Reading a minibinder's interface, one variant at a time

The starting design is a helical minibinder of 94 residues, and modelling finds no reliable way to seat it on its target, an antitoxin Xre/MbcA/ParS-like toxin-binding domain-containing protein from Thalassorhabdomicrobium marinisediminis. All structures and effects described here come from computer predictions of the interface, with nothing measured.

Target: MSEEAWAEARGPDSAGPLSQDQLLRLSGILGIYQSLELFFSKPMARDWLTKPNDGPLFGGLRPVDAALAGGLPMIVQIRDHVDALLQGN

Starting design: MSEEEKKALSEKIKKLAKKEGVPLSEAELEEILERVVVFVEIAIEFAKPDLKKFPSKEERLKLIEEIDEEFYKFFRRLLRRVRRRRRRRRRRRR

Co-folded model of the target and the binder:
Amino acid sequence: MSEEAWAEARGPDSAGPLSQDQLLRLSGILGIYQSLELFFSKPMARDWLTKPNDGPLFGGLRPVDAALAGGLPMIVQIRDHVDALLQGN
Amino acid sequence: MSEEEKKALSEKIKKLAKKEGVPLSEAELEEILERVVVFVEIAIEFAKPDLKKFPSKEERLKLIEEIDEEFYKFFRRLLRRVRRRRRRRRRRRR
Repeated sequence: MSEEAWAEARGPDSAGPLSQDQLLRLSGILGIYQSLELFFSKPMARDWLTKPNDGPLFGGLRPVDAALAGGLPMIVQIRDHVDALLQGN
Repeated sequence: MSEEEKKALSEKIKKLAKKEGVPLSEAELEEILERVVVFVEIAIEFAKPDLKKFPSKEERLKLIEEIDEEFYKFFRRLLRRVRRRRRRRRRRRR
């Protein structure tokens, strides 16, 4: 299905399809969530993303808010941080 | 997410699990649905800058279809977890 056909199917007030950058950001944050879900019990994975974090990477922001503000570069840093955490560091 | 949207997701999860050869118990379905709901909510939140201020139910469901690759990876991991729990129960009983 083409992107143009998708846009027409959305109706008169539709925005265009997600940009490549937005898809990469989305893929990154969903990947972080999946990693936490595999490692932690159910409530811990969501809680980790949505609770303020005083670590140097987040400075009191919730990790989900840091990811929204910082975009793809921040998402990459968060992914590296989570990978190190899950390895026991 | 509305109860109607959760019902639609629940039916989709049931069909996909059956297709993957892992038909779910009601308890397993409920557990997976909870995680899928969180997955969907994260996806919508990150897509918001490009959606209308109040995206329709259909627009939210279409967003999930557009990121189907990531959803499928996540869903397959959840099903692998179900299989592993079933294998551990059999070993403990033995």

Each variant changes the working design, the best binder so far, and is compared with it. Changed residues always belong to the binder, and the partners they touch belong to the target.

What does E34A+F39Y do? Both positions lie in the binder's second helix, with no dependable contacts yet. Prediction: Binding is essentially unchanged. Removing a charge and adding a hydroxyl leaves the placement uncertain, so the starting design stays.

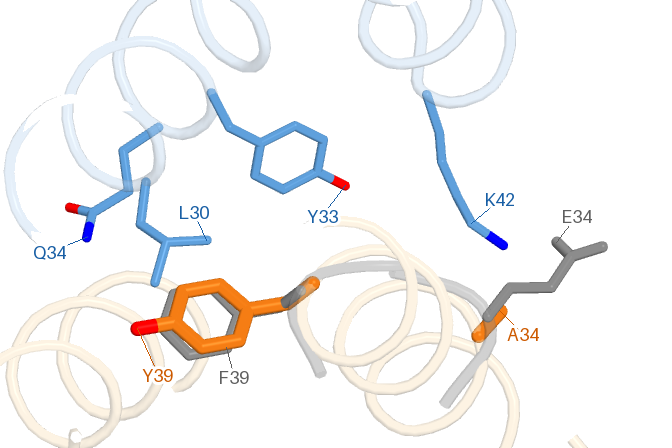
E34A and F39Y near target Leu30, Tyr33, Gln34 and Lys42, with old side chains gray, new ones orange and target residues blue. Dashes in these pictures mark polar contacts in a single prediction; only those that persist from model to model count as bonds in the text.

How does D50N+R81K fare? Asp50 is in the second helix and Arg81 in the third, neither with a known partner. Prediction: The effect is negative. The binder still finds no settled position, so contacts cannot explain the decline.

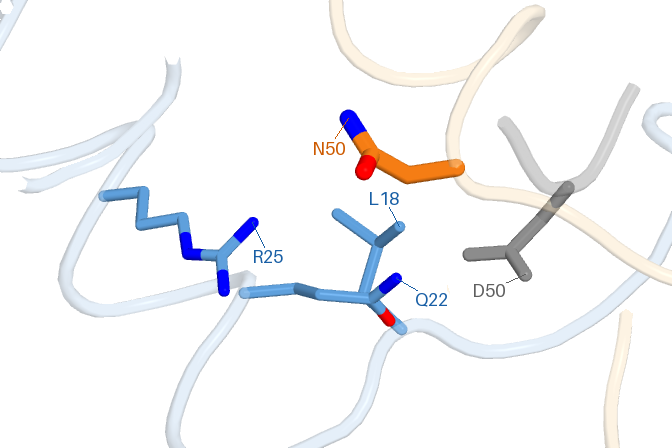
D50N near target Leu18, Gln22 and Arg25, with the old binder overlaid on the new pose.

What about E34L+D50M+F54E? This replaces two acidic residues in the second helix and a loop phenylalanine, all without established partners. Prediction: The variant binds far better and becomes the working design. It has a defined pose, with Met50 against target Leu18, Gln22 and Arg25 and a backbone hydrogen bond to Gln22. Leu34 and Glu54 make no lasting contact. A flexible, nonpolar methionine plausibly suits this patch better than aspartate, though its share of the gain is not isolated.

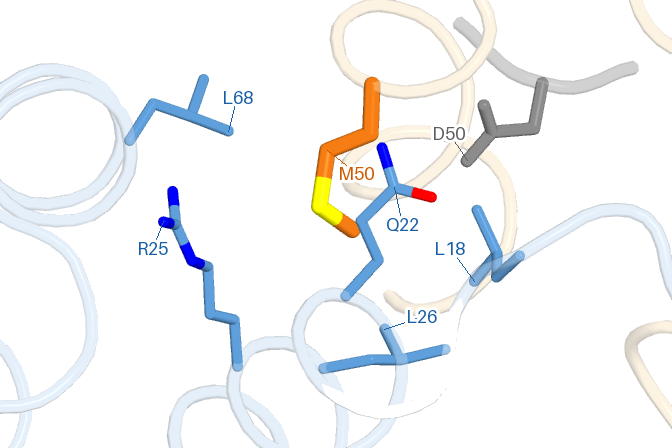
D50M among target Leu18, Gln22, Arg25, Leu26 and Leu68, with the old binder overlaid on the new pose.

What follows from F46V? In the second helix, Phe46 touches target Arg25, Leu26, Ile29, Val64, Ala67 and Leu68. Prediction: Binding stays about level, and Phe46 is kept. Valine reaches only Leu26 and Ile29, but binder Met50 picks up target Leu68, which may compensate. The large ring appears dispensable.

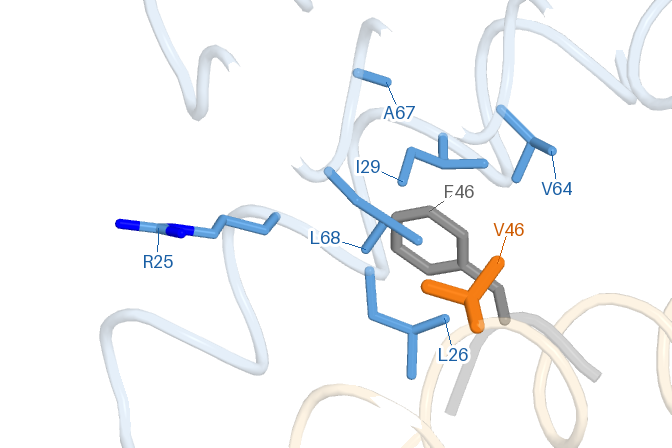
F46V beside target Arg25, Leu26, Ile29, Val64, Ala67 and Leu68.

How does R35Y+L78V+R81F compare? Arg35, in the second helix, forms a salt bridge with target Glu37 and a backbone hydrogen bond to Tyr33. In the third helix, Leu78 rests on Leu38, while Arg81 hydrogen-bonds to the backbone of Glu37 and Leu38. Prediction: The effect is strongly negative, and the pose becomes uncertain. Losing both arginines and shortening the leucine probably loosens this end of the interface.

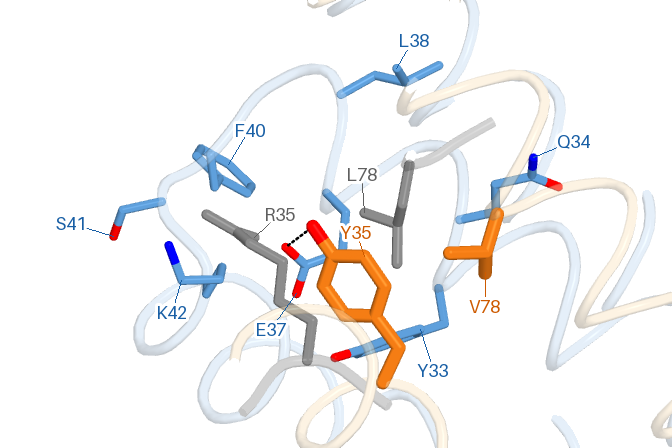
R35Y and L78V near target Tyr33, Glu37, Leu38 and Ser41.

What happens with F46L+K62E+F74W? Phe46 covers the patch around target Leu26 and Ile29. In the third helix, Lys62 touches Pro17, and Phe74 lies across Tyr33, Gln34, Glu37 and Leu38. Prediction: This variant binds much worse, with no dependable placement. Since position 46 tolerates valine, the charge reversal or the bulky tryptophan seems the likelier cause.

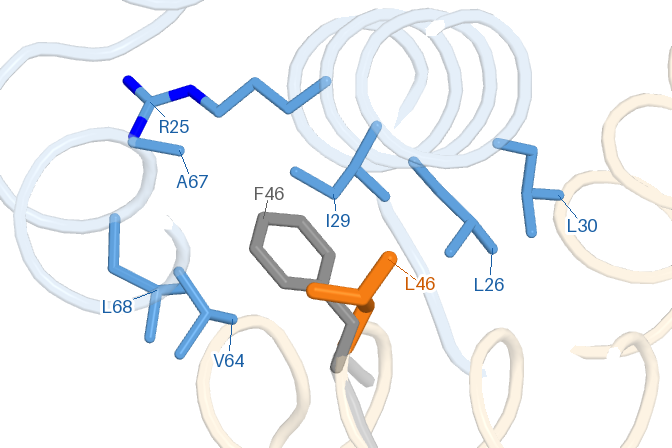
F46L near target Leu26, Ile29, Val64 and Leu68, with the variant overlaid on the earlier pose.

And I42F+F46L+K62Q? Ile42, in the second helix, touches target Tyr33 and Arg46, while Phe46 and Lys62 sit as just described. Prediction: The effect is positive, and all three changes enter the working design. Phe42 adds target Ile29, Leu30 and Leu49 to those partners, Leu46 holds Leu26, Ile29 and Val64, and Gln62 only grazes the Pro17 loop. Fuller coverage of nonpolar surface by the new ring may outweigh the loss of a salt bridge from binder Glu41 to target Arg46.

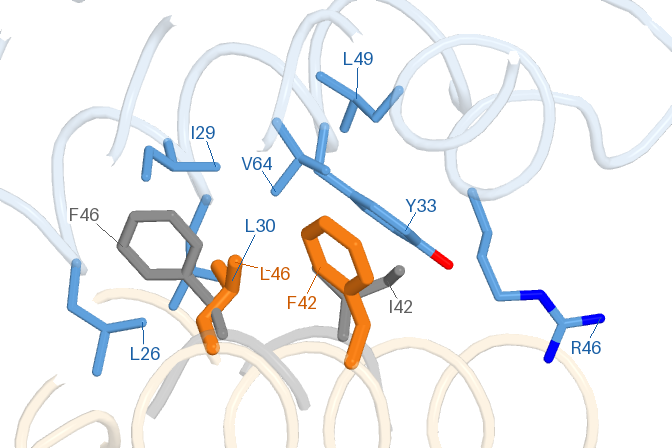
I42F and F46L against target Leu26, Ile29, Leu30, Tyr33, Arg46, Leu49 and Val64.

What does A43S+E66N+F74M bring? Ala43, in the second helix, touches target Leu30. Glu66, in the third, meets Leu23 and hydrogen-bonds to the Gly16 backbone, and Phe74 spans Tyr33, Gln34, Glu37 and Leu38. Prediction: The variant binds far worse. Ser43 hardly reaches Leu30, Asn66 retains only Leu23, and Met74 lets go of Glu37 and Leu38. Thinner packing at all three sites probably adds up.

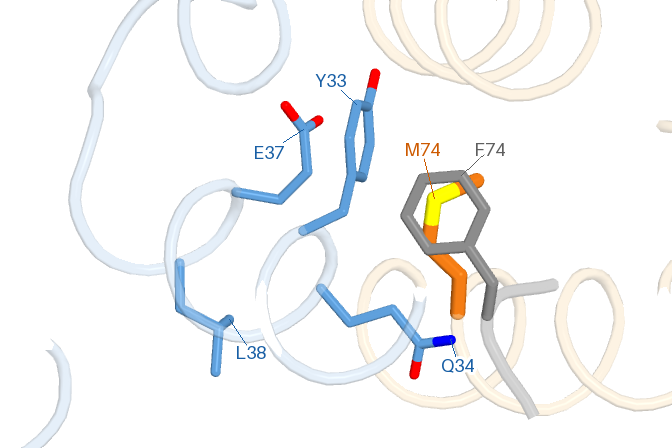
F74M beside target Tyr33, Gln34, Glu37 and Leu38.

Where does R35T+E59Y+L63T lead? Arg35 pairs with target Glu37 and bonds to the Ser41 backbone. In the third helix, Glu59 touches Pro17, and Leu63 touches Pro17 and Leu18. Prediction: The effect is heavily negative. The binder adopts a different pose, with Thr35 touching target Tyr33 and hydrogen-bonding to Arg46, while Tyr59 merely skims Pro17 and Thr63 brushes Trp6. Giving up a salt bridge and a nonpolar contact together may unseat it.

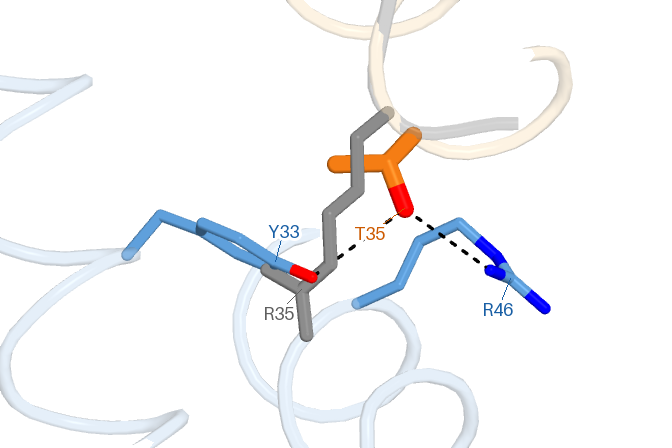
R35T near target Tyr33 and Arg46, with the old binder overlaid on the new pose.

What is the effect of L51F+R77A+R81I? Loop residue Leu51 touches target Pro17 and Leu18. In the third helix, Arg77 leans on Leu38 and Arg81 bonds to the Glu37 backbone. Prediction: The variant binds worse. Phe51 and Ala77 keep the same partners, but Ile81 only brushes Glu37 and Leu38. Its side chain cannot donate a hydrogen bond, which may account for part of the loss.

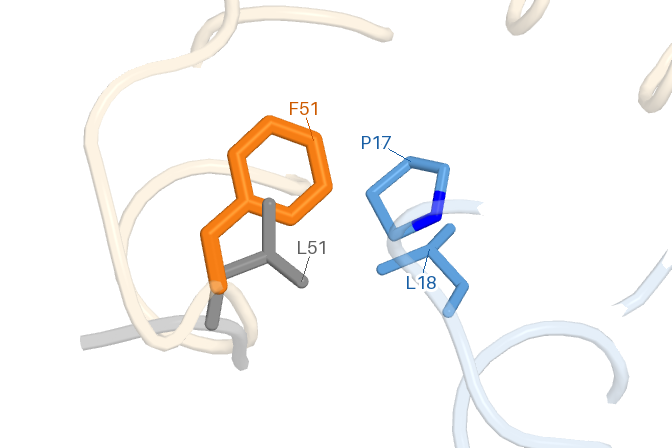
L51F against target Pro17 and Leu18.

How about P49E+R60I? Pro49, late in the second helix, just reaches target Leu68, and Arg60, in the third, has no regular partner. Prediction: This pair binds better and joins the working design. Glu49 forms a salt bridge with target Arg62, despite the like charge of Asp65 nearby, while Ile60 stays off the target. Binder Glu41 also regains target Arg46, though Met50 loses its bond to Gln22. The salt bridges may help, as may removing a proline from a helix.

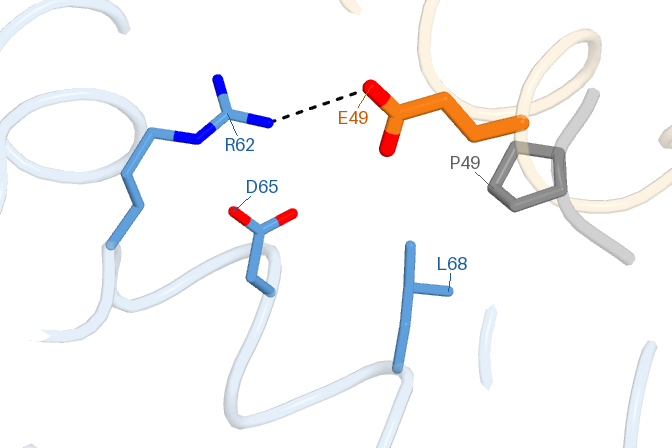
P49E near target Arg62, Asp65 and Leu68.

What does E66V do alone? In the current pose, Glu66 touches target Leu26. Prediction: The effect is positive, and Val66 is carried forward. It nestles against target Leu23, Leu26 and Ser27, and binder Leu63 now reaches Leu26 too. A compact nonpolar side chain probably suits this leucine-rich surface better than a carboxylate, which prefers water.

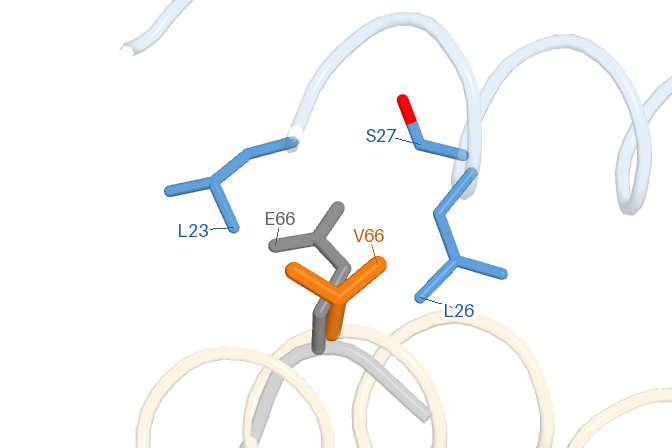
E66V against target Leu23, Leu26 and Ser27.

What comes of E58R? Glu58, early in the third helix, lies against target Pro17. Prediction: There is no appreciable difference, so Glu58 remains. Arginine makes the same contact, suggesting that charge matters little here.

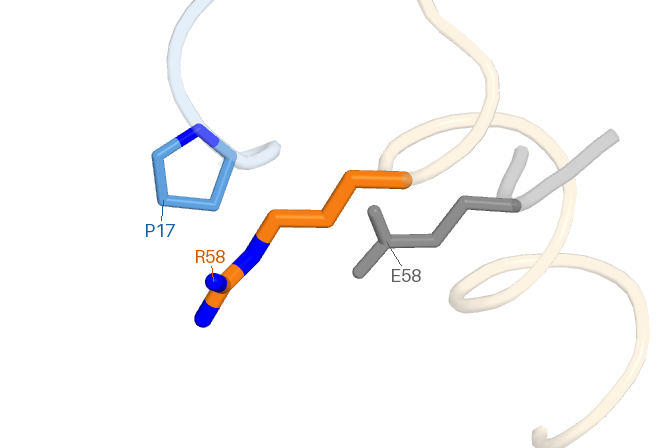
E58R beside target Pro17.

How does F42Y+E70A turn out? Phe42 now touches target Ile29, Leu30, Tyr33, Leu49, Thr50 and Val64. Glu70, in the third helix, contacts Ser27 and Leu30 and hydrogen-bonds to Gln34. Prediction: The variant binds considerably worse. Tyr42 touches only Tyr33, Arg46 and Leu49, and Ala70 keeps Leu30 and a backbone bond to Gln34 but loses Ser27 and the side-chain bond. Binder Glu41 loses its salt bridge as well. The hydroxyl may fit the nonpolar pocket poorly, but either change could be responsible.

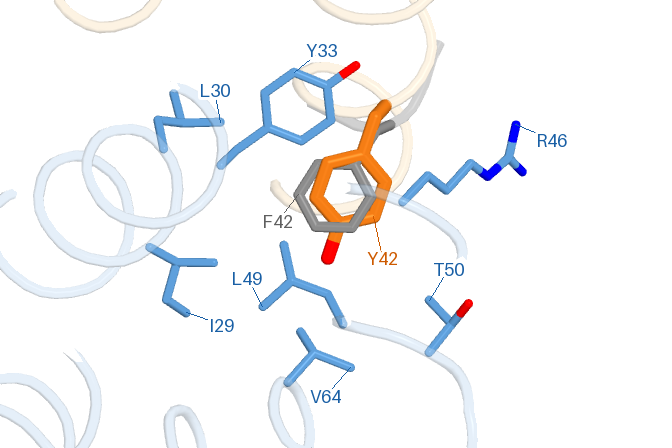
F42Y among target Ile29, Leu30, Tyr33, Arg46, Leu49, Thr50 and Val64.

What about S56V+V66K+F74L? Loop residue Ser56 grazes target Ala15 and Gly16, Val66 sits on Leu23, Leu26 and Ser27, and Phe74 covers Tyr33, Gln34, Glu37 and Leu38. Prediction: The effect is sharply negative. Val56 has no stable partner, Lys66 loses Leu23, and Leu74 retains only Gln34. Returning a charge to the leucine patch while removing the ring probably costs at both sites.

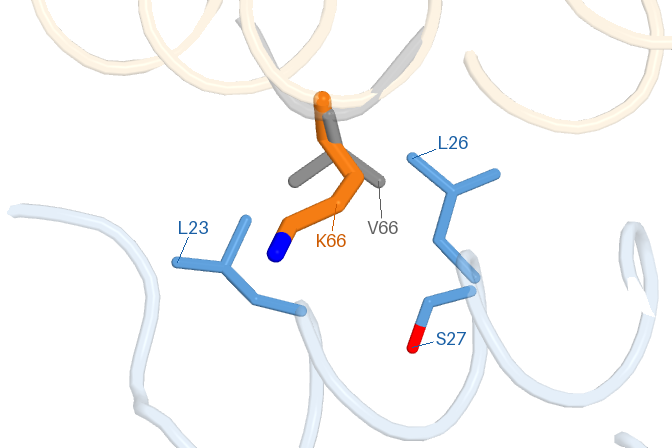
V66K beside target Leu23, Leu26 and Ser27.

What happens with E58L+L78M? These third-helix residues touch target Pro17 and Leu38, respectively. Prediction: The effect is neutral, and the working design stands. Both replacements keep those partners, so these peripheral positions seem to allow some variety.

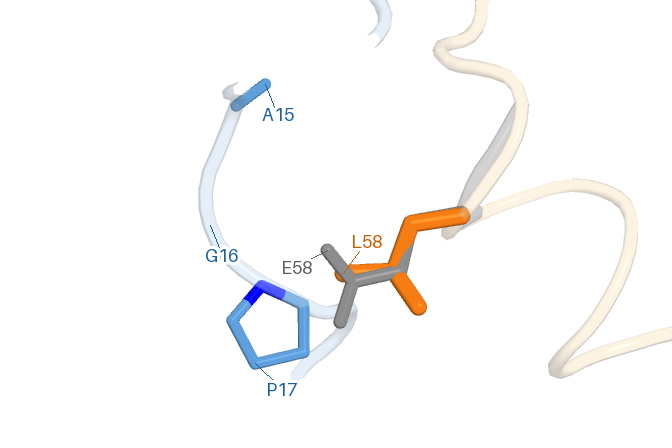
E58L near target Ala15, Gly16 and Pro17.

What does F74L do by itself? Phe74 rests across target Tyr33, Gln34, Glu37 and Leu38. Prediction: The variant binds worse. Leucine touches Gln34 and Glu37 but misses Tyr33 and Leu38, suggesting that the ring is needed to span both nonpolar partners. The drop is smaller than with S56V+V66K+F74L, so the other changes there probably contributed.

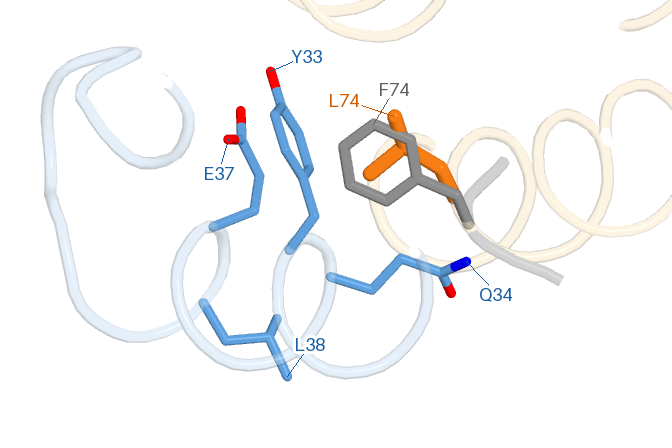
F74L beside target Tyr33, Gln34, Glu37 and Leu38.

How does R35N+A43W+V66L fare? Arg35 forms a salt bridge with target Glu37 and bonds to the backbone of Glu37 and Ser41. Ala43 touches Leu30, and Val66 touches Leu23, Leu26 and Ser27. Prediction: The variant binds far worse and can no longer be placed reliably. Asparagine lacks arginine's reach and charge, and tryptophan may crowd Leu30, though the three effects cannot be separated.

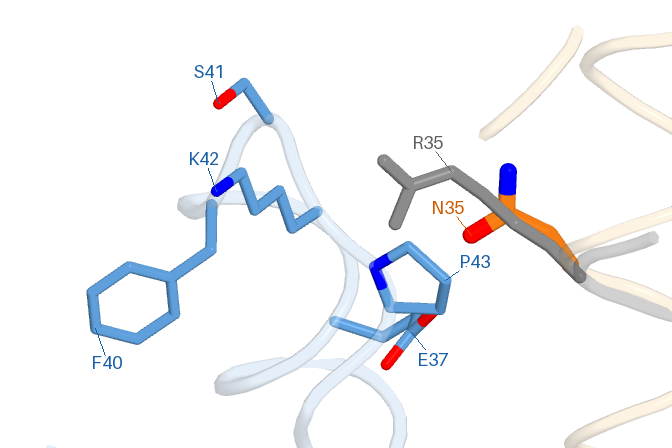
R35N near target Glu37, Phe40, Ser41, Lys42 and Pro43, with the variant overlaid on the earlier pose.

The best design overall carries E34L+I42F+F46L+P49E+D50M+F54E+R60I+K62Q+E66V. It has a confidently modelled interface and is predicted to bind far better than the start.

Final design: MSEEEKKALSEKIKKLAKKEGVPLSEAELEEILLRVVVFVEFAIELAKEMLKKEPSKEEILQLIEVIDEEFYKFFRRLLRRVRRRRRRRRRRRR

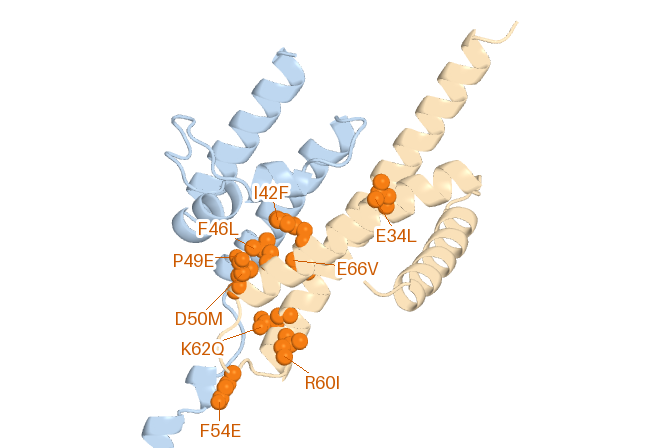
The final complex, with the target pale blue, the binder pale orange and side chains that differ from the start shown as orange spheres.

For this target, the predictions favor two binder helices that cover the nonpolar surface around its Leu23, Leu26, Ile29 and Leu30. The binder's second helix supplies Phe39, Phe42, a small Ala43, a hydrophobic residue at 46 and Met50. Its third supplies Leu63, a compact nonpolar Val66, and Phe74 bridging target Tyr33 and Leu38. The choices at 66 and 74 have the clearest support, from single changes.

Around this core, the models favor polar partners: binder Arg35 with target Glu37, Glu41 with Arg46, Glu49 with Arg62, Glu70 with Gln34, and Arg81 with the backbone near Leu38. Binder position 58 accepts acidic, basic or nonpolar side chains, and 78 accepts leucine or methionine. The predictions argue against a charge at 66 or leucine at 74. More tentatively, because the changes come in groups, they discourage replacing Arg35 or Arg81, adding a hydroxyl at 42, or putting a polar or bulky side chain at 43.